The target is an ASCH domain-containing protein from Bacteria candidate phyla: MTERRPQLKFLKDQVGFVLDGKKTLEPRPRSHQWIDRLSDAEEIELTYGPRFAAPKVFARAKIEGIEVRPFDTVTQKDLEQISRGWEDKTPEEFAQVHNEWYAKELAKGYPVVWVYFKVLETFED

The starting design is a minibinder of 81 residues: MEEELRAHLRGLARLYERYPAARPLVRNLQRRIRRHLARVERRRGLGLSEGTRRRAARKARVLSGMFHWIVYLIRKAEAAQ

This is the structural model for those sequences.
Amino acid sequence: MTERRPQLKFLKDQVGFVLDGKKTLEPRPRSHQWIDRLSDAEEIELTYGPRFAAPKVFARAKIEGIEVRPFDTVTQKDLEQISRGWEDKTPEEFAQVHNEWYAKELAKGYPVVWVYFKVLETFED
Amino acid sequence: MEEELRAHLRGLARLYERYPAARPLVRNLQRRIRRHLARVERRRGLGLSEGTRRRAARKARVLSGMFHWIVYLIRKAEAAQ
């Protein structure tokens, strides 16, 4: 039985920040089961793709660290690692936007996992 | 880390009694922490690799974060009263 690596799916505008090494941190609400699998993995696949299409893997990354904490705990240092223009915003703005954006997942009781990663390999289109 | 997780098990027992609505989350985390501690105990005499130690430490930090997450949810639910 072959176990798949965990995956994180990104919006198109985030891909460049990841490939440039500017974005090294991503917080997402995920089930306890997914987070447990992540904690046992050494690497994560970074994917991109349209909403209803099979995701395309654009990079393979080393998991540098994992934290479980609310969006409300975000710091300015975190925003520098999240990148995508958030480094110019406040922690309060970030937390408000993400608590609203992920309201359905958070209502299910999903913890917010913070994945620190370093790109190891990229894949061309 | 083991001592911190054992303290979290004691805290979870108190949360279990005090907050019935949280019991499924509390029991799930208790089970996960106990499983981790049992795994660490089995491995204690086996000469663990650095990678194995690092993964165990990572798992412990995640479990601790999940404990604090349950506390956060309880506090948030109380504030909404």

The site on the target has an acidic side (Asp36, Asp40, Glu42), strand residues including Ile63 and Ile66, and a largely nonpolar patch around Ile35, Val68, Pro70 and Pro111. The binder's third helix makes most of the starting contacts. All structures and outcomes here are computed predictions, plausible but never measured. Mutations are always in the binder, and each step is compared with the baseline, the best design so far.

## Step 1: Arg39

If p.Arg39Lys were made, would binding suffer? No, it is predicted to hold steady. Arg39, on the binder's second helix, only grazes target Asp40, and lysine makes no lasting contact, so little seems at stake. The baseline stays.

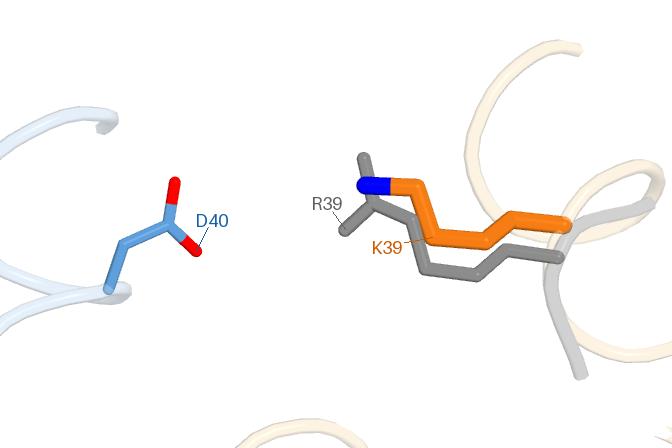
p.Arg39Lys near target Asp40, with the old side chain gray, the new one orange and the target's residues blue. Each close-up shows one of several predicted models, with close polar atoms joined by dashes; a bond that most other predictions lack is treated as absent in the text.

## Step 2: Arg54, Arg58 and Lys59

Can p.Arg54Ala, p.Arg58Lys and p.Lys59Arg together be regarded as beneficial? No, they are predicted to be detrimental. Alanine gives up Arg54's salt bridge to target Glu42. Lys58 loses the backbone hydrogen bond to target Ile63, and Arg59 keeps the bridge to target Asp40 but not Asp36. The thinner polar network probably explains the loss, and all three are dropped.

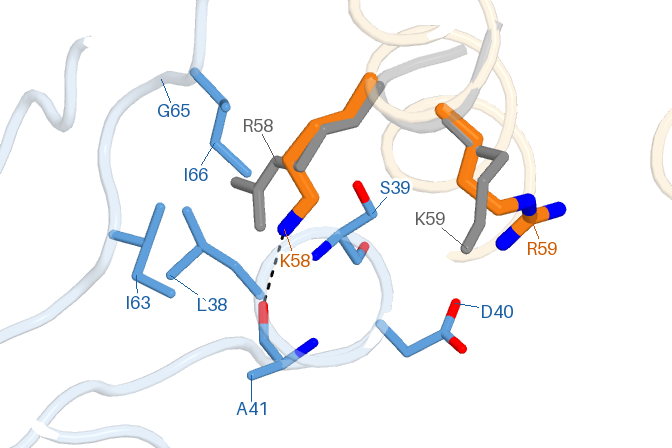
p.Arg58Lys and p.Lys59Arg beside target Ser39, Asp40, Ala41 and Ile63.

## Step 3: Val62, Trp69 and Tyr72

What's the likely effect of p.Val62Trp, p.Trp69Leu and p.Tyr72Val? Likely a large loss in binding, with no reliable placement of the binder. In the baseline, Val62 touches target Ile66, Trp69 spreads across target Pro70, Pro111 and their neighbours, and Tyr72 rests on that same Pro70. Shrinking both aromatics while enlarging the valine may spoil the fit. None is kept.

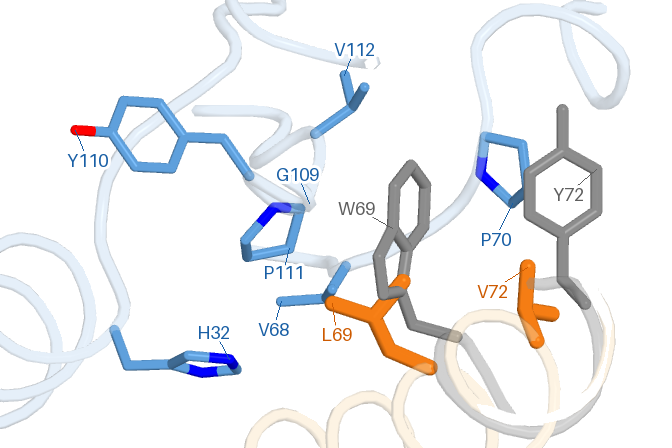
p.Trp69Leu and p.Tyr72Val with target Pro70, Tyr110, Pro111 and Val112.

## Step 4: Met66 and Leu73

Does the variant with p.Met66Phe and p.Leu73Met hold onto the target as well as before? Yes, and even better, according to the prediction. Phe66 keeps methionine's contacts with target His32 and Ile35 and adds Val68 and Pro111, while binder Trp69 also reaches target Val68. Met73 just brushes target Gly109. A flat ring plausibly suits this patch, though neither mutation is tested alone. Both enter the baseline.

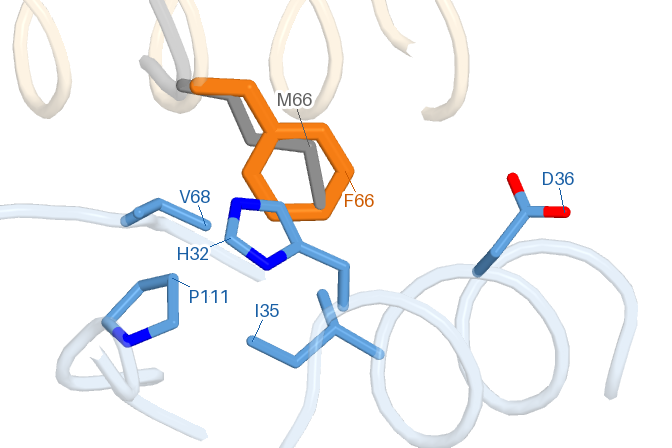
p.Met66Phe among target His32, Ile35, Val68 and Pro111.

## Step 5: Arg32, Arg58 and Gly65

If p.Arg32Lys, p.Arg58Gln and p.Gly65Pro were made, would binding suffer? Yes, it is predicted to suffer badly, and no trustworthy complex emerges. Arg32 and Gly65 have only glancing contacts in the baseline, whereas Arg58 hydrogen-bonds to the backbone of target Ala41 and Ile63. Glutamine is shorter and uncharged, and proline tends to break helices, so either could be responsible. The baseline stands.

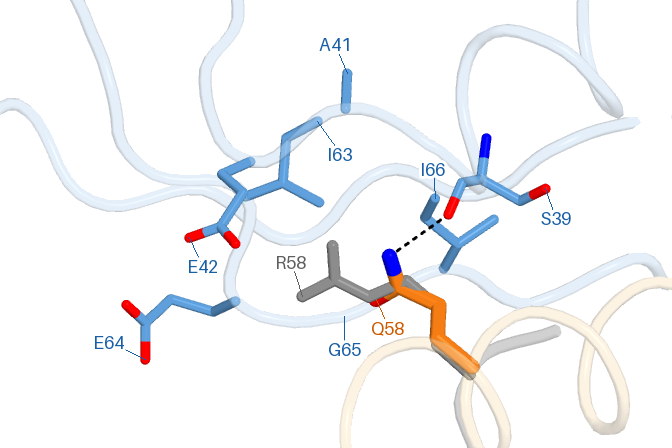
p.Arg58Gln near target Ser39, Ala41, Ile63 and Ile66.

## Step 6: Arg35

Can p.Arg35His be regarded as beneficial for engaging the target? No, it is predicted to be inconsequential. Neither side chain makes a stable contact from this spot on the second helix. Binder Lys59 loses its hydrogen bond to the backbone of target Asp36, at no apparent cost. Arg35 stays.

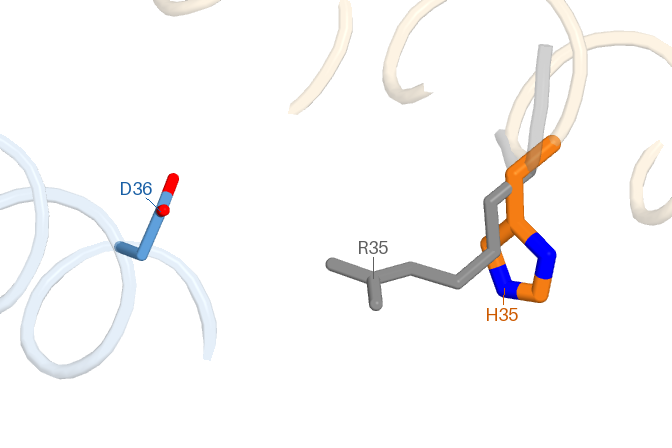
p.Arg35His near target Asp36.

## Step 7: Arg32

What's the likely effect of p.Arg32Asn? Likely no real change in binding. In this baseline, Arg32 merely skims target His32, Gln33 and Asp36, so the shorter asparagine has little to lose by falling out of contact. It is not adopted.

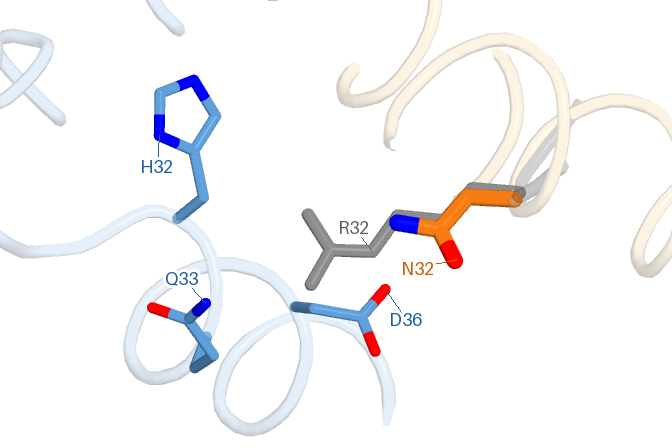
p.Arg32Asn opposite target His32, Gln33 and Asp36.

## Step 8: Arg32 again

Does the p.Arg32Tyr variant still hold onto the target as well as before? Yes, just as well in the model. Tyrosine replaces arginine's light touches by leaning on target Asp36, for no net gain. This position appears tolerant of both size and charge, and the baseline is unchanged.

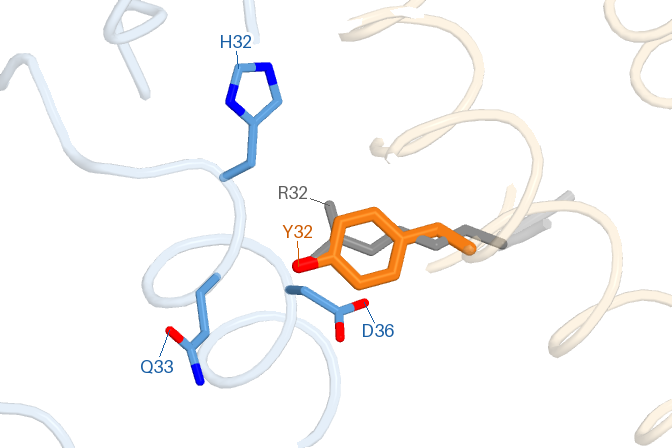
p.Arg32Tyr opposite target His32, Gln33 and Asp36.

## Step 9: Arg55, Arg61 and Met73

If p.Arg55Asp, p.Arg61Pro and p.Met73Leu were made, would binding suffer? Yes, it is expected to weaken. Aspartate cannot keep Arg55's salt bridge to target Glu42, and binder Lys59 lets go of target Asp36 and Ser39. Positions 61 and 73 have only faint contacts to lose, but proline may distort the third helix. The blame cannot be divided, and all three are discarded.

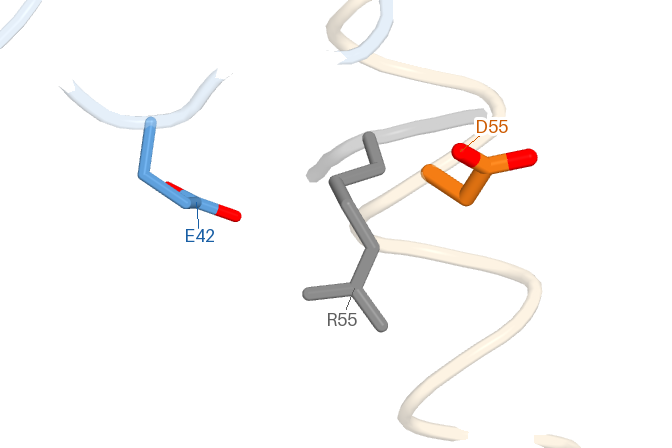
p.Arg55Asp beside target Glu42.

## Step 10: Phe66

Can p.Phe66His be regarded as beneficial? No, it makes little predicted difference. Histidine keeps only target Pro111 from phenylalanine's partners, and binder Trp69 slips off target Val68. Meanwhile, binder Asn28 gains a hydrogen bond to target His32, which may compensate. A smaller, more polar ring seems acceptable here, but Phe66 remains.

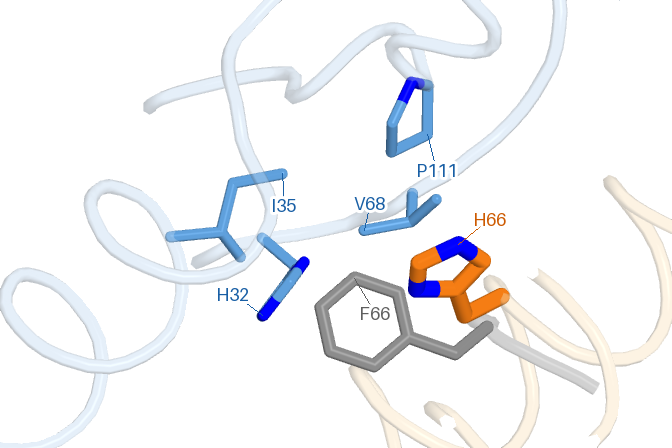
p.Phe66His among target His32, Ile35, Val68 and Pro111.

## Step 11: Val62 and Phe66

What's the likely effect of p.Val62Leu with p.Phe66Lys? Likely a severe loss in binding. Leu62 shifts from target Ile66 to Ile35. Lys66 abandons the ring's packing for a salt bridge to target Asp36, while binder Lys59 loses its own bridge to that residue. The new ion pair thus seems only to replace an old one, leaving the nonpolar patch less covered. Neither is kept.

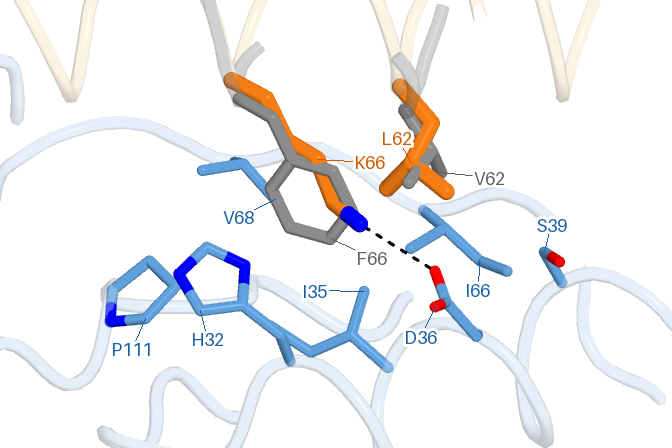
p.Phe66Lys and p.Val62Leu with target Ile35, Asp36, Ile66 and Pro111.

## Step 12: Arg55, Phe66 and Trp69

Does the variant with p.Arg55Glu, p.Phe66Asn and p.Trp69Tyr hold on as well as before? No, its predicted grip is far weaker. Glu55 forfeits the bridge to target Glu42 and puts a negative charge near target Asp40. Asn66 hardly reaches the surface phenylalanine covers, and Tyr69 misses target Leu106 and Tyr110. Repulsion and poorer packing may both contribute. The baseline stays.

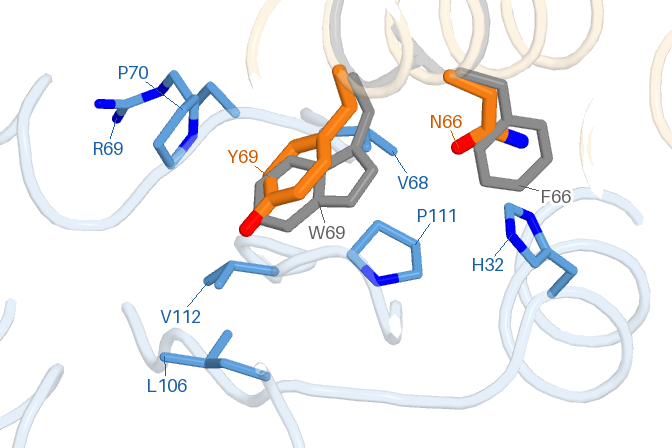
p.Trp69Tyr and p.Phe66Asn against target His32, Val68, Pro70, Leu106 and Pro111.

## Step 13: Leu25, Arg35 and Arg58

If p.Leu25Ile, p.Arg35Thr and p.Arg58Lys were made, would binding suffer? Yes, the model has it declining. Ile25 loses a faint touch on target His32, and position 35 remains out of contact. Lys58 keeps target Ala41 and Ile66 but releases Ser39 and Ile63, and binder Trp69 leaves target Tyr110. Beta-branched isoleucine and threonine may also unsettle the second helix, so the cause is uncertain. None carries forward.

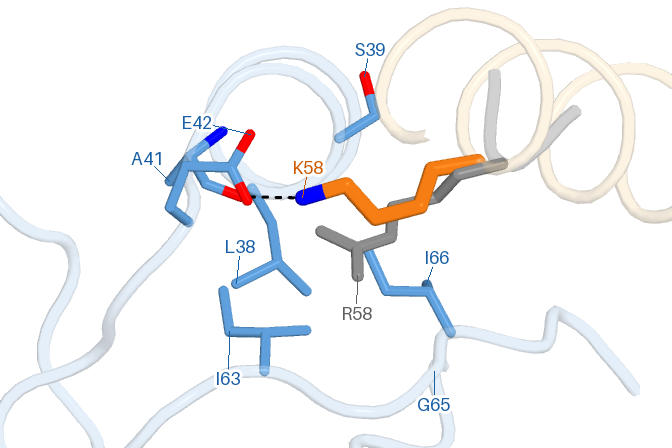
p.Arg58Lys near target Ser39, Ala41, Ile63 and Ile66.

## Step 14: Asn28

Can p.Asn28Asp be regarded as beneficial for engaging the target? Yes, it is predicted to improve binding. Neither residue holds a steady contact from this position on the second helix, so the contacts do not explain the gain. An acid might stabilize this arginine-rich helix, but that is conjecture. Asp28 joins the baseline.

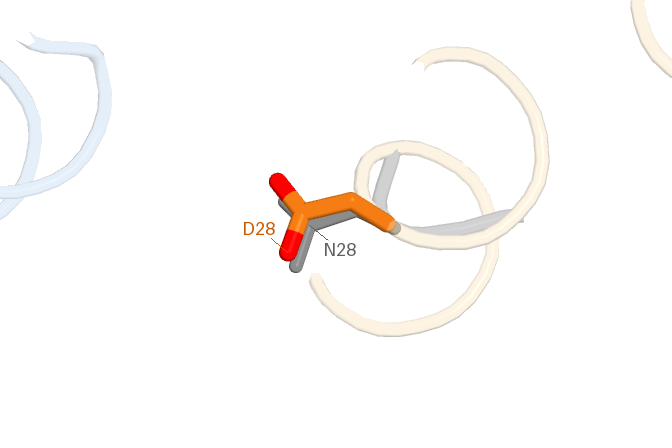
p.Asn28Asp, with no target residue close enough to be drawn.

## Step 15: Leu25 and Arg58

What's the likely effect of p.Leu25Met with p.Arg58Trp? Likely a steep drop in binding. Met25 loses leucine's light touch on target His32. Trp58 lies along the target strand from Ile63 to Ile66, but gives up arginine's hydrogen bonds to the target backbone at Ala41 and Ile63. This spot probably prefers a flexible, positively charged donor to a bulky ring. Both are dropped.

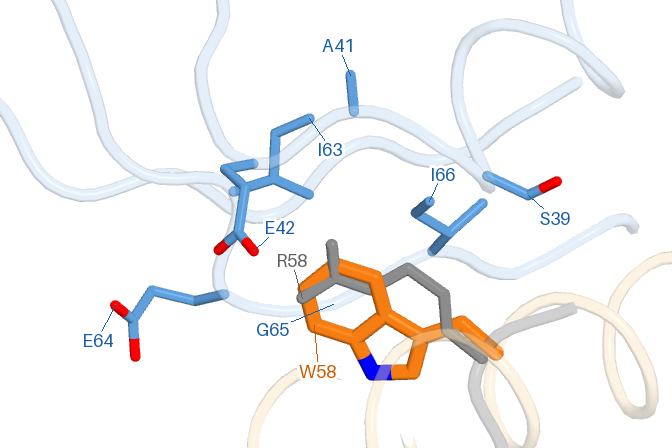
p.Arg58Trp beside target Ala41 and Ile63 through Ile66.

## Step 16: Leu29, Arg61 and Gly65

Does the variant with p.Leu29Ala, p.Arg61Tyr and p.Gly65Lys hold on as well as before? Yes, and it is predicted to do better. Where Arg61 has no firm contact, tyrosine lies against target Glu67 and hydrogen-bonds to the backbone of Val68. Lys65 packs against target Val68, which glycine only grazes, and should also favor the helix. Ala29 brushes target His32, which now hydrogen-bonds to binder Asp28. These gains seem to outweigh some lost packing, including Arg58's on target Ile63. All three enter the baseline and share the credit.

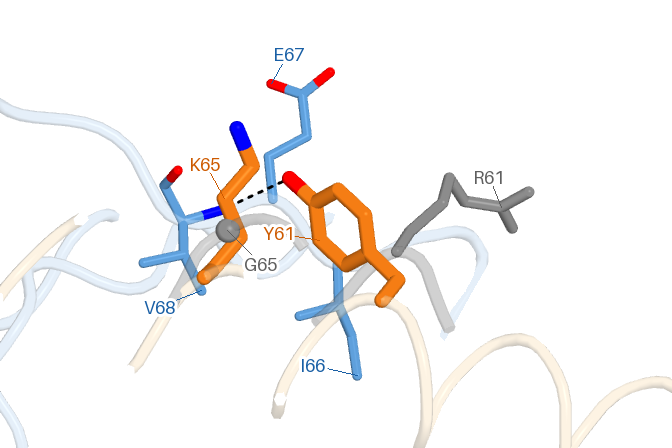
p.Arg61Tyr and p.Gly65Lys along target Ile66, Glu67 and Val68.

## Step 17: Leu25, Phe66 and Trp69

If p.Leu25Arg, p.Phe66Ala and p.Trp69Tyr were made, would binding suffer? Yes, the predicted loss is large. Arg25 trades leucine's packing on target His32 and Gly109 for a hydrogen bond to the Lys108 backbone. Ala66 retains only target His32, and Tyr69 only target Pro111. One new polar contact apparently cannot repay so much lost packing. The baseline stands.

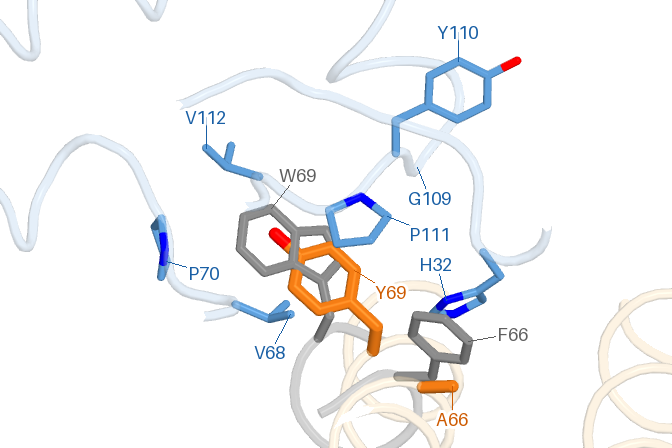
p.Trp69Tyr and p.Phe66Ala with target His32, Pro70, Tyr110 and Pro111.

## Step 18: Ala29, Lys65 and Tyr72

Can p.Ala29Met, p.Lys65Tyr and p.Tyr72His be regarded as beneficial? No, they are predicted to be strongly detrimental. Tyr65 keeps target Val68 and adds Glu67, but His72 leaves target Pro70. Binder Met29, Asp28 and Arg32 all lose touch with target His32, and binder Arg54 comes close to the like-charged target Lys62. The damage looks distributed, and none of the three is kept.

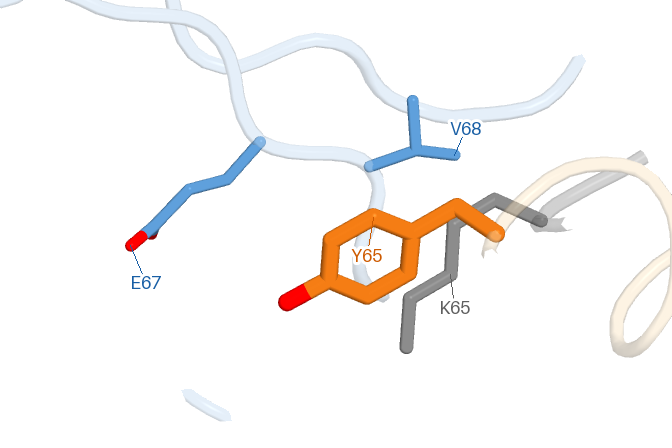
p.Lys65Tyr beside target Glu67 and Val68.

## Step 19: Arg58

What's the likely effect of p.Arg58Lys alone? Likely no real change in binding. Lysine reproduces arginine's packing on target Ser39 and Ile66 and its hydrogen bond to the Ala41 backbone. That hints that the accompanying mutations mattered in steps 2 and 13, although arginine in those baselines also has target Ile63 to lose. Arg58 stays.

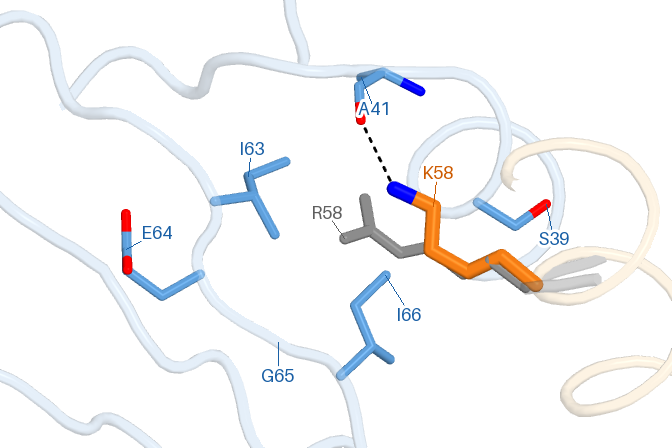
p.Arg58Lys near target Ser39, Ala41 and Ile66.

## What the predictions favor

The best design is the baseline from step 16, carrying p.Asn28Asp, p.Leu29Ala, p.Arg61Tyr, p.Gly65Lys, p.Met66Phe and p.Leu73Met. It is predicted to bind far better than the start, with a confidently modelled interface.

Its sequence is: MEEELRAHLRGLARLYERYPAARPLVRDAQRRIRRHLARVERRRGLGLSEGTRRRAARKAYVLSKFFHWIVYMIRKAEAAQ

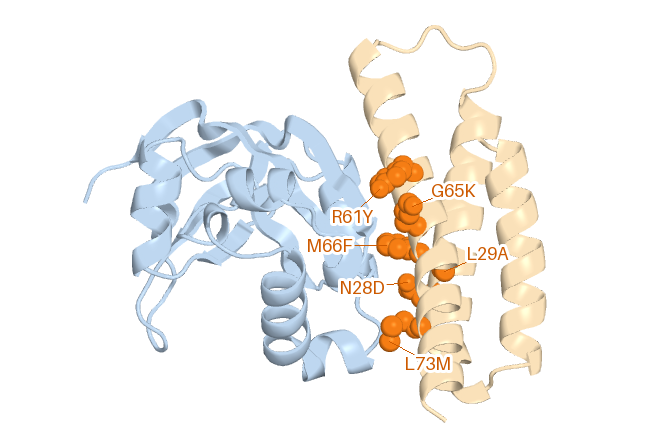
The whole final complex, with the target pale blue, the binder pale orange and the side chains that differ from the start as orange spheres.

The predictions favor aromatic coverage of the target's nonpolar patch: binder Phe66 against target His32, Ile35 and Pro111, Trp69 across target Pro70 and Tyr110 to Val112, and Tyr72 on target Pro70. Histidine is tolerated at 66. Every variant that removes the ring there, or replaces Trp69 or Tyr72, fares far worse, though always alongside other mutations.

On the acidic side, they favor positive charge: binder Arg54 and Arg55 for target Glu42, and Lys59 for target Asp36 and Asp40. Binder position 58 suits a long, basic donor, arginine or lysine, that reaches the backbone of target Ala41.

Between these regions, the favored design keeps a compact Val62 and uses Tyr61 and Lys65 to engage target Glu67 and Val68. On the second helix, Asp28 helps for reasons that remain unclear, while positions 32, 35 and 39 tolerate the single substitutions tried. The combinations that fare poorly suggest avoiding acids at 55, proline within the third helix, and any trade of broad packing for a lone polar contact.